Engineer: The target is an AraC family ligand binding domain-containing protein from Clostridium: MIFILEAYFLENSIRDFNDMYLCYCGLEKCVPLHSFGPAVRPNYLLHYVLEGKGYYYVDNNKFTVNKNEGFLISPNIVTFYQADQENPWTYLWIGIDGNKVEAYLKSVGLDKNNVIFKSSENDELKEYVMEMLKHHRSTPADSFKIEGLLYLFFPN

The starting minibinder is: NPPPIKVYKVTIIEIDDPRKPTILFILQVRDGDGNLLLEEIVEVGKDVSSIVVYRYLDAIARERFPRP

Folding the sequences together gives this model.
Amino acid sequence: MIFILEAYFLENSIRDFNDMYLCYCGLEKCVPLHSFGPAVRPNYLLHYVLEGKGYYYVDNNKFTVNKNEGFLISPNIVTFYQADQENPWTYLWIGIDGNKVEAYLKSVGLDKNNVIFKSSENDELKEYVMEMLKHHRSTPADSFKIEGLLYLFFPN
Amino acid sequence: NPPPIKVYKVTIIEIDDPRKPTILFILQVRDGDGNLLLEEIVEVGKDVSSIVVYRYLDAIARERFPRP
Repeated sequence: MIFILEAYFLENSIRDFNDMYLCYCGLEKCVPLHSFGPAVRPNYLLHYVLEGKGYYYVDNNKFTVNKNEGFLISPNIVTFYQADQENPWTYLWIGIDGNKVEAYLKSVGLDKNNVIFKSSENDELKEYVMEMLKHHRSTPADSFKIEGLLYLFFPN
Repeated sequence: NPPPIKVYKVTIIEIDDPRKPTILFILQVRDGDGNLLLEEIVEVGKDVSSIVVYRYLDAIARERFPRP
């Protein structure tokens, strides 16, 4: 008995915060050659690779994204990504929106022209997302907890 | 009112019994409370590419329960 794919994900419809809020998040051990796109998103989306590797395509550029690296998907920009066949990535993602998100991303060196980041905080980033996934009871406390975890995610 | 926060768990399991000429694949989707929302079971001969089956089942899950 072998787990080939394992994915945990959350969709958030709560819009109590204006500056930055979580739209959705997840964590997934991808099947080989898993791909998404070509597509656009209405929000920002950050992916971070926990294990393995894959490929990210944007603006006629190809990036190989390995463990402890991540990529930014910006709104209304066509993107495509695909997991490697032999060593498919396990990644996490956060979908974020809000009127300060662009500025927050730029403050950590990310924008539509600077789309790759690195972080050695693999275990911490994974734990933040796993904690978000636990707060699915739609209570006011869960909303604040998710917001707090989102802000902790960013200083990476 | 629908809940504002929804959580899902998706799994694809491969069961390869060496005594059988086939491999069993099970897709399950569960909500945050553990309720089974979708199940798809596929049994194929060992000559069929496992990657083809993985991608087929993954596509079924993503059609019903989209994720990036």

Analyst: All structures and binding effects here are computed estimates, which only experiments could confirm.

Engineer: The first variant mutates the binder's strand with K9S, I12Q and I13L. Lys9 touches target Tyr8, Ile12 pairs its backbone with target Ile4 and Leu5, and Ile13 contacts target Met1 and Phe3.

Analyst: Predicted affinity is lower, and no reliable pose emerges. Losing two strand-favoring isoleucines may weaken the pairing.

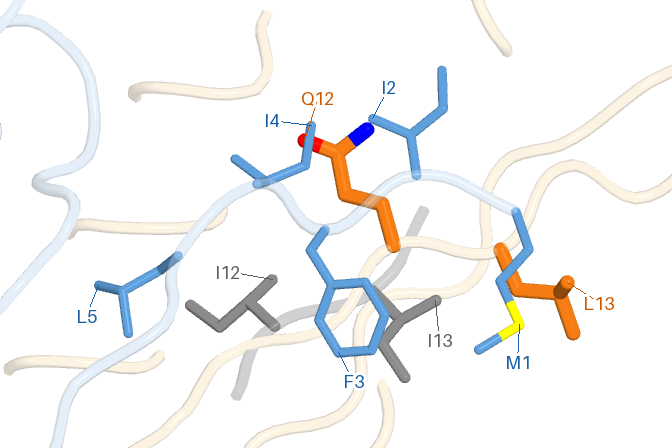
I12Q and I13L are overlaid on the earlier pose near target Met1 to Leu5, with old side chains gray, new ones orange and target residues blue. Throughout, dashed lines are the polar contacts of just the one model drawn; some don't hold up in repeat predictions, and the text doesn't count them.

Engineer: What about I12T, G32K, R55E and R67E? Besides replacing Ile12, they alter Gly32, which grazes target His136, Arg55, which contacts target Leu33, and Arg67, which salt-bridges target Glu28.

Analyst: Predicted affinity is far lower, again without a trustworthy pose. Glu67 could repel target Glu28, though any of the four may contribute.

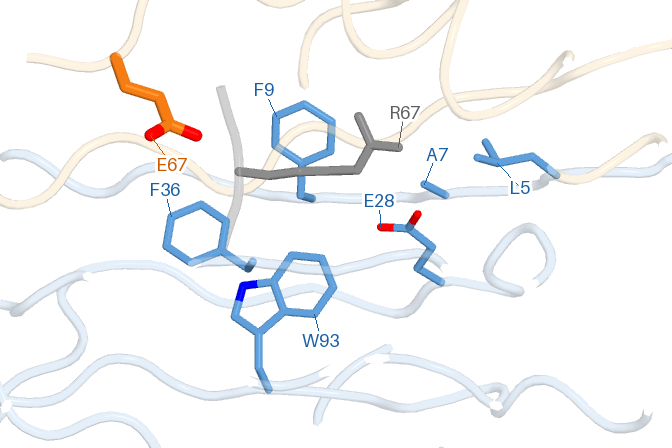
R67E is overlaid on the earlier pose near target Phe9, Glu28 and Trp93.

Engineer: Next come P4E, I5R, K6R and T11R. Pro4 and Lys6 make backbone bonds to target Ser13 and Glu11, Ile5 lies against target Leu10, Ile14 and His136, and Thr11 touches target Phe3.

Analyst: Predicted affinity is higher, making this the current lead. The backbone bonds persist. Arg5 keeps those contacts, reaches target Ile146 and hydrogen-bonds to target Ser143 and the Arg137 backbone, while Arg11 salt-bridges target Glu6. Both arginines plausibly help, but neither is tested alone.

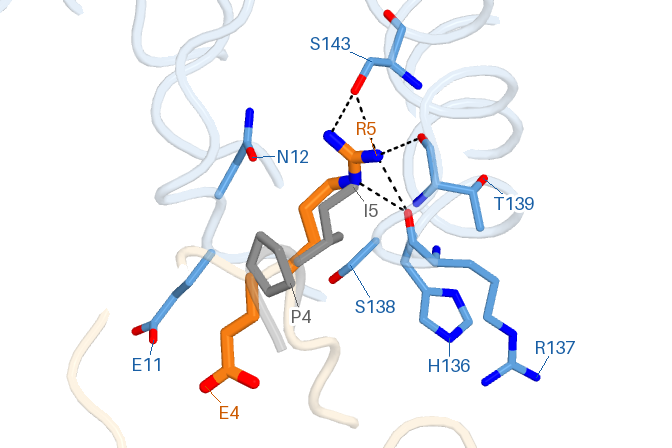
I5R and P4E are shown with target Asn12, His136, Arg137 and Ser143.

Engineer: And P3D with D58Y? Loop residue Pro3 rests on target Ile14, and helix residue Asp58 touches target Leu5, near the like-charged target Glu28.

Analyst: This pair has lower predicted affinity. Both new residues only skim the target, and binder Val10 loses contact with target Leu5. Tyrosine removes a negative charge but may be too bulky here.

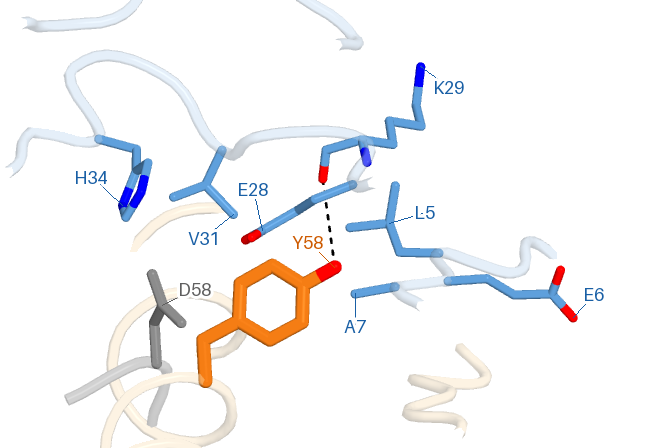
D58Y is shown with target Leu5, Glu28 and Val31.

Engineer: How do E14M, Y54F and R55H fare? Glu14 pairs with target Ile2. On the helix, Tyr54 touches target Ile4, Val31 and Pro32, and Arg55 bonds to target Leu33's backbone.

Analyst: They give higher predicted affinity and become the current lead. Met14 pairs with target Phe3, and binder Asp16 with target Met1. Phe54 nestles against target Phe3, Leu5 and Val31, while His55 touches Val31 and bonds to target Pro32's backbone. Shifted strand pairing and a more hydrophobic cluster probably work together.

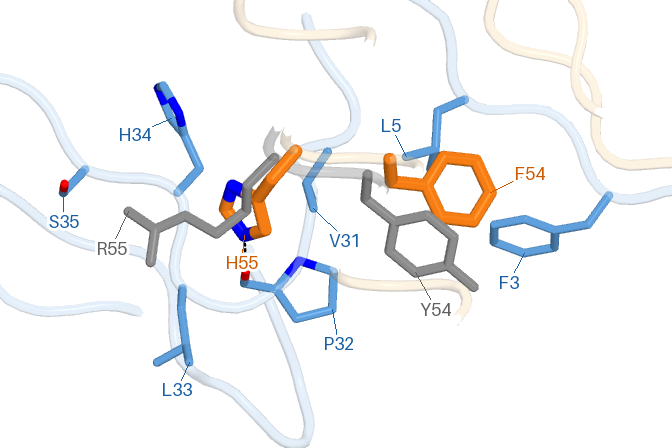
R55H and Y54F are shown with target Phe3, Leu5, Val31 and Pro32.

Engineer: Consider E4H, I13S and D16W. Glu4 bonds to target Ser13, Ile13 leans on target Ile4, and Asp16 pairs with target Met1.

Analyst: Predicted affinity comes out lower. His4 adds a bond to target Ser13, and Ser13 of the binder touches target Met1 and Phe3, but Trp16 makes no lasting contact. The strand's end may be fraying.

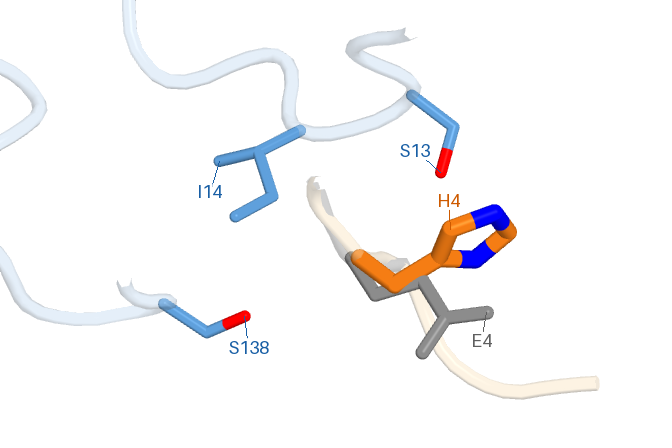
E4H is shown with target Ser13, Ile14 and Ser138.

Engineer: What happens with R6V, Y8V and F54V? Arg6 and Tyr8 pair with target Glu11 and Phe9, and Phe54 sits among target Phe3, Leu5 and Val31.

Analyst: The result is lower predicted affinity. Both strand valines keep their backbone bonds, but Val54 trades target Phe3 and Leu5 for Ile4. It is probably too small to fill the ring's place.

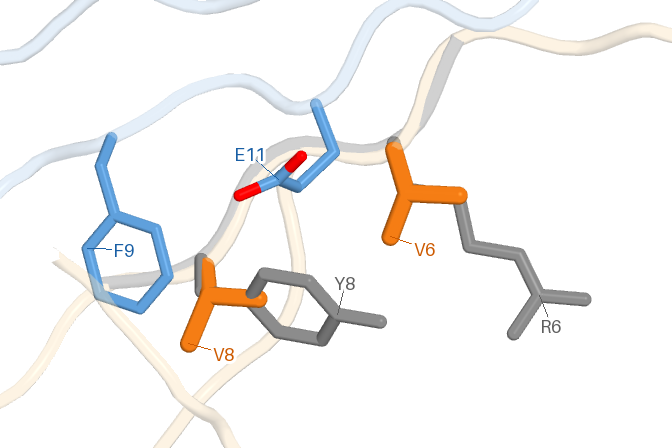
Y8V and R6V are shown with target Phe9 and Glu11.

Engineer: Now H55F and R62L. His55 contacts target Val31 and Pro32, while Arg62 salt-bridges target Glu28 and hydrogen-bonds to target His34.

Analyst: Predicted affinity is lower than the current lead's. Phe55 only brushes target Leu33, and Leu62 merely rests against target His34. Neither side chain can hydrogen-bond, which likely explains the drop.

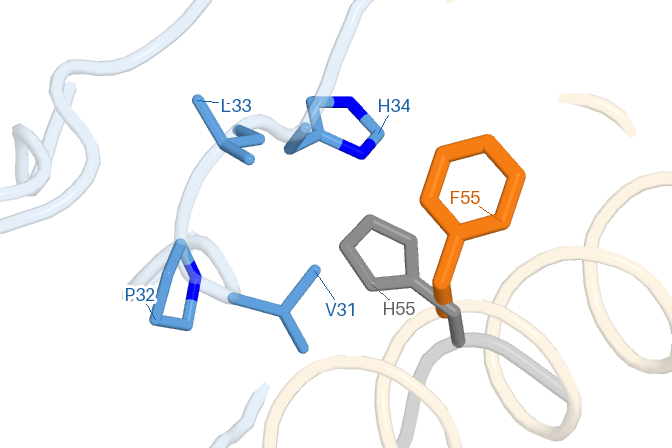
H55F is shown with target Val31 to His34.

Engineer: What of D58N and F65V? Asp58 touches target Val31 near Glu28, and Phe65, in the tail, hardly reaches target Phe9.

Analyst: Here predicted affinity is higher, and the pair joins the current lead. Asn58 makes little contact, but may relieve repulsion from target Glu28 without tyrosine's bulk. Val65 settles against target Phe9, and binder Lys9 gains a salt bridge to target Glu6. The credit can't be divided.

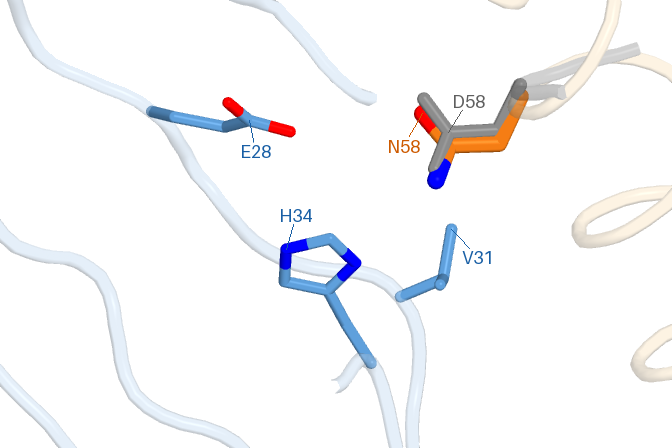
D58N is shown with target Glu28, Val31 and His34.

Engineer: And P3E with G32A? Pro3 lies on target Ile14, and Gly32 scarcely meets target His136.

Analyst: Predicted affinity is essentially unchanged, so the current lead stays. Glu3 keeps the contact and Ala32 packs against target His136, but lost backbone bonds to target Ser13 and Ser138 may offset that.

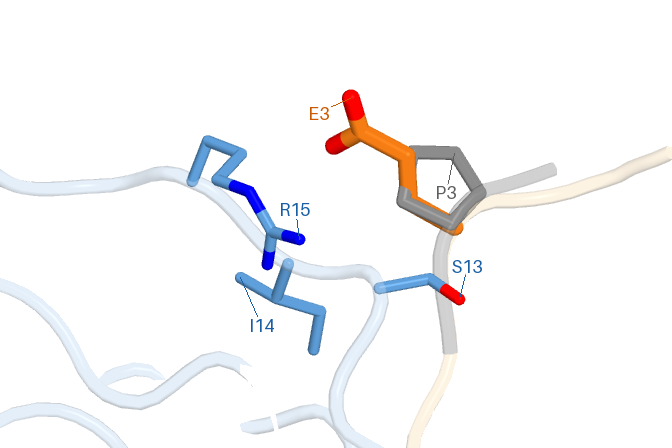
P3E is shown with target Ser13, Ile14 and Arg15.

Engineer: Take I12F and H55M. Ile12 pairs with target Leu5, and His55 bonds to target Pro32's backbone.

Analyst: Together they lower predicted affinity. Phe12 adds packing on target Leu5, but Met55 has no stable contact, binder Phe54 leaves target Leu5, and binder Arg62 loses its salt bridge. The helix seems to be displaced.

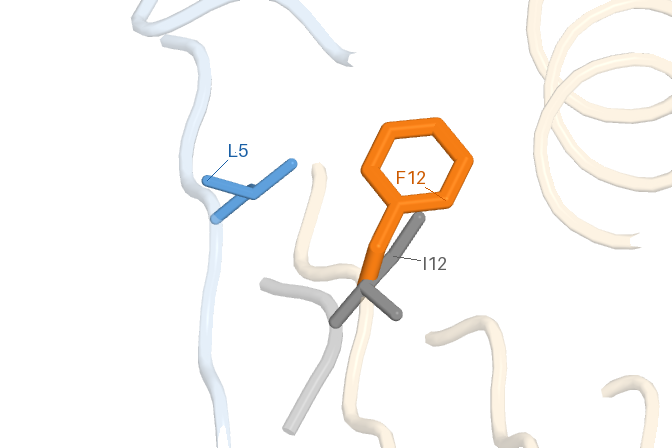
I12F is shown with target Leu5.

Engineer: How about D16E, G32A and R62Y? Asp16 pairs with target Met1, Gly32 is near target His136, and Arg62 engages target Glu28 and His34.

Analyst: Far lower predicted affinity, with no dependable pose. G32A seemed tolerated earlier, so suspicion falls on the other two, particularly as tyrosine cannot form the salt bridge.

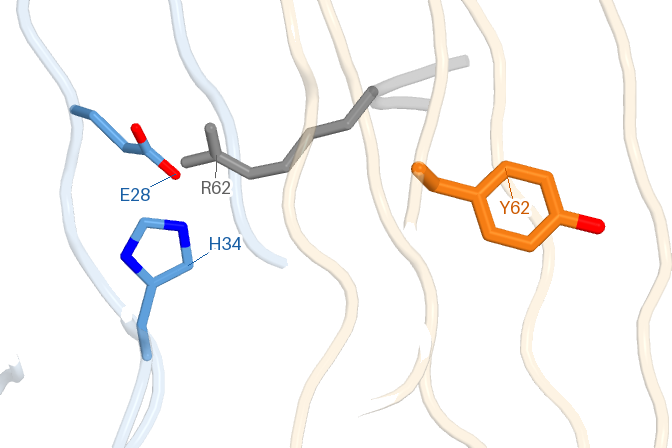
R62Y is shown with target Glu28 and His34.

Engineer: Then P3L, E4D, K9V and R62Q? Pro3 and Glu4 contact target Ile14 and Ser13, while Lys9 and Arg62 salt-bridge target Glu6 and Glu28.

Analyst: Predicted affinity falls. Leu3 and Gln62 make only glancing contact, Asp4 bonds less to target Ser13, and Val9 retains just its contact with target Tyr8. Losing both salt bridges is a likely cause.

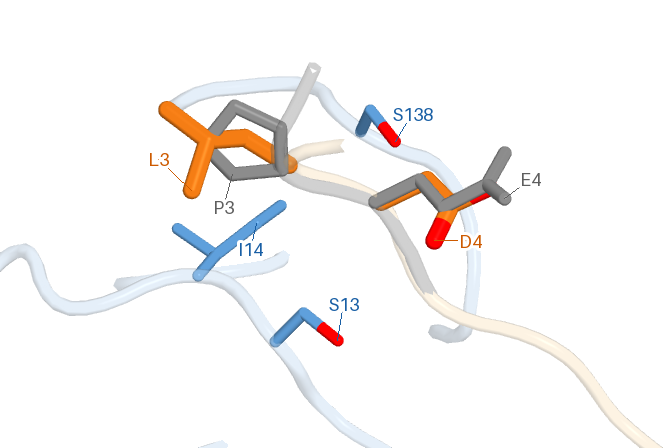
E4D and P3L are shown with target Ser13, Ile14 and Ser138.

Engineer: What do E4N, I15L, I51P and P66V do? Glu4 bonds to target Ser13 and Ile51 sits on target Pro32. Ile15 just reaches target Met1 and Ile2, and Pro66 grazes target Phe9.

Analyst: They leave predicted affinity far lower. Asn4, Leu15 and Val66 add contacts with target Ser13, Ile2 and Glu11, respectively. However, Pro51 loses its hold, and binder His55 leaves target Val31 and Pro32. Proline may distort the helix.

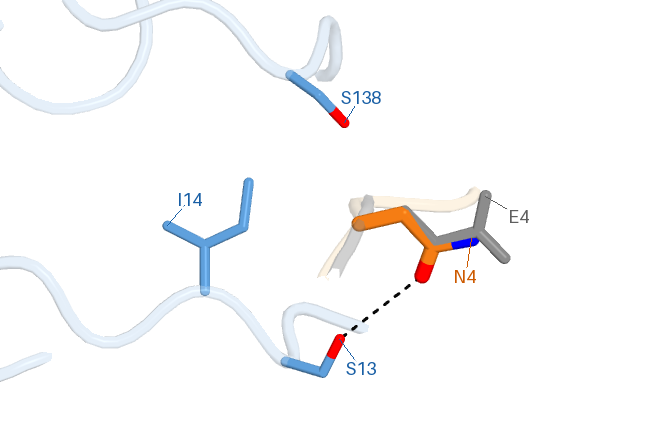
E4N is shown with target Ser13, Ile14 and Ser138.

Engineer: Next are R5T, M14T, D16F and F54I. Arg5 reaches target Arg137, Ser143 and Ile146, Met14 and Phe54 both touch target Phe3, and Asp16 pairs with target Met1.

Analyst: Predicted affinity is far lower. Thr5 falls short of those three partners, Thr14 keeps only its backbone pairing, and Ile54 touches only target Val31. Phe16 adds packing on target Met1, apparently too little to compensate.

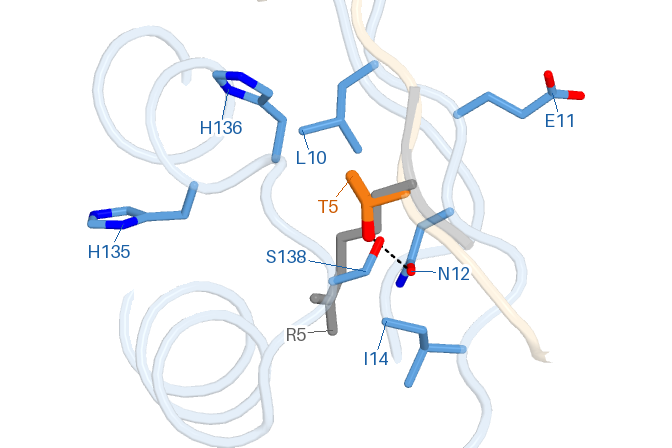
R5T is shown with target Leu10, Asn12, His136 and Ser138.

Engineer: And E4L, I13E and P68W? Glu4 bonds to target Ser13 and Ile13 touches target Ile4. Pro68 tucks against target Tyr24, Leu45 and Trp93 and bonds to target Tyr81.

Analyst: This variant also has far lower predicted affinity. Leu4 bonds less to target Ser13, and Glu13 barely meets the target's hydrophobic strand. Trp68 keeps target Trp93 but shifts toward target Ala7 and Glu28, while binder Arg67 loses its salt bridge. The large ring may dislodge the tail.

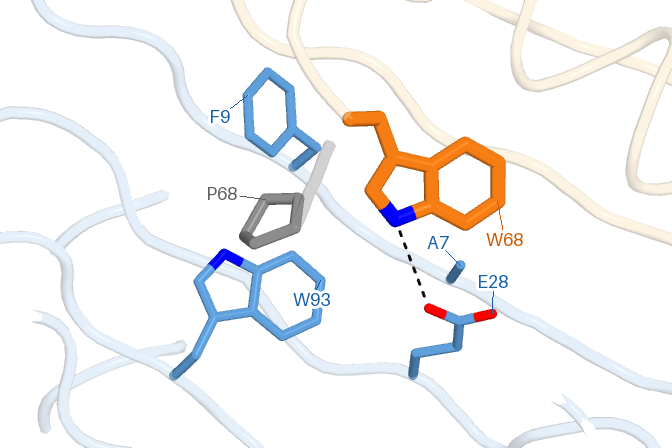
P68W is shown near target Ala7, Phe9, Glu28 and Trp93, with the old binder overlaid on the new pose.

Engineer: Which design is best overall?

Analyst: The current lead, carrying P4E, I5R, K6R, T11R, E14M, Y54F, R55H, D58N and F65V. Its predicted affinity is far higher than the start's, and its modelled interface is confident.

Its sequence is: NPPERRVYKVRIIMIDDPRKPTILFILQVRDGDGNLLLEEIVEVGKDVSSIVVFHYLNAIARERVPRP

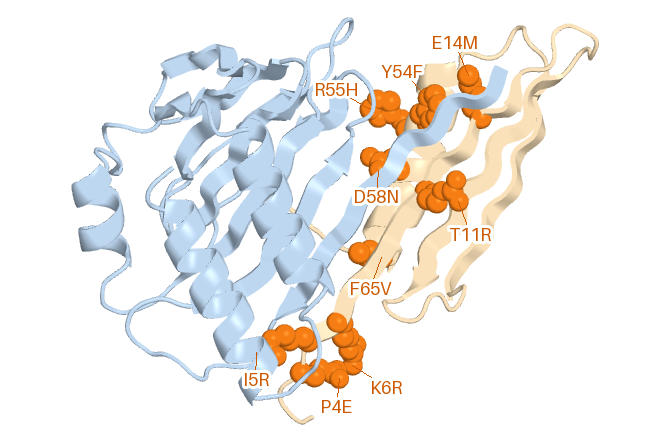
The final complex shows the target in pale blue, the binder in pale orange and the mutated side chains as orange spheres.

Engineer: So what does this target want from a binder?

Analyst: The predictions favor a strand, binder positions 4 to 16, paired along target Met1 to Ser13. It suits a long hydrogen-bonding arginine at 5, positive charges at 9 and 11 facing target Glu6, and hydrophobic residues at 12 to 14.

On the helix, they favor Ile51, an aromatic ring at 54, histidine at 55 for target Pro32's backbone, and a small neutral residue at 58. Binder Arg62 and Arg67 complement target Glu28, while compact Val65 and Pro68 fit against target Phe9 and Trp93.

They disfavor negative charge near target Glu28, polar residues at 12 and 13, proline at 51, smaller side chains at 5 and 54, and bulk at 58 or 68. Since the mutations all came in groups, these individual preferences remain inferences.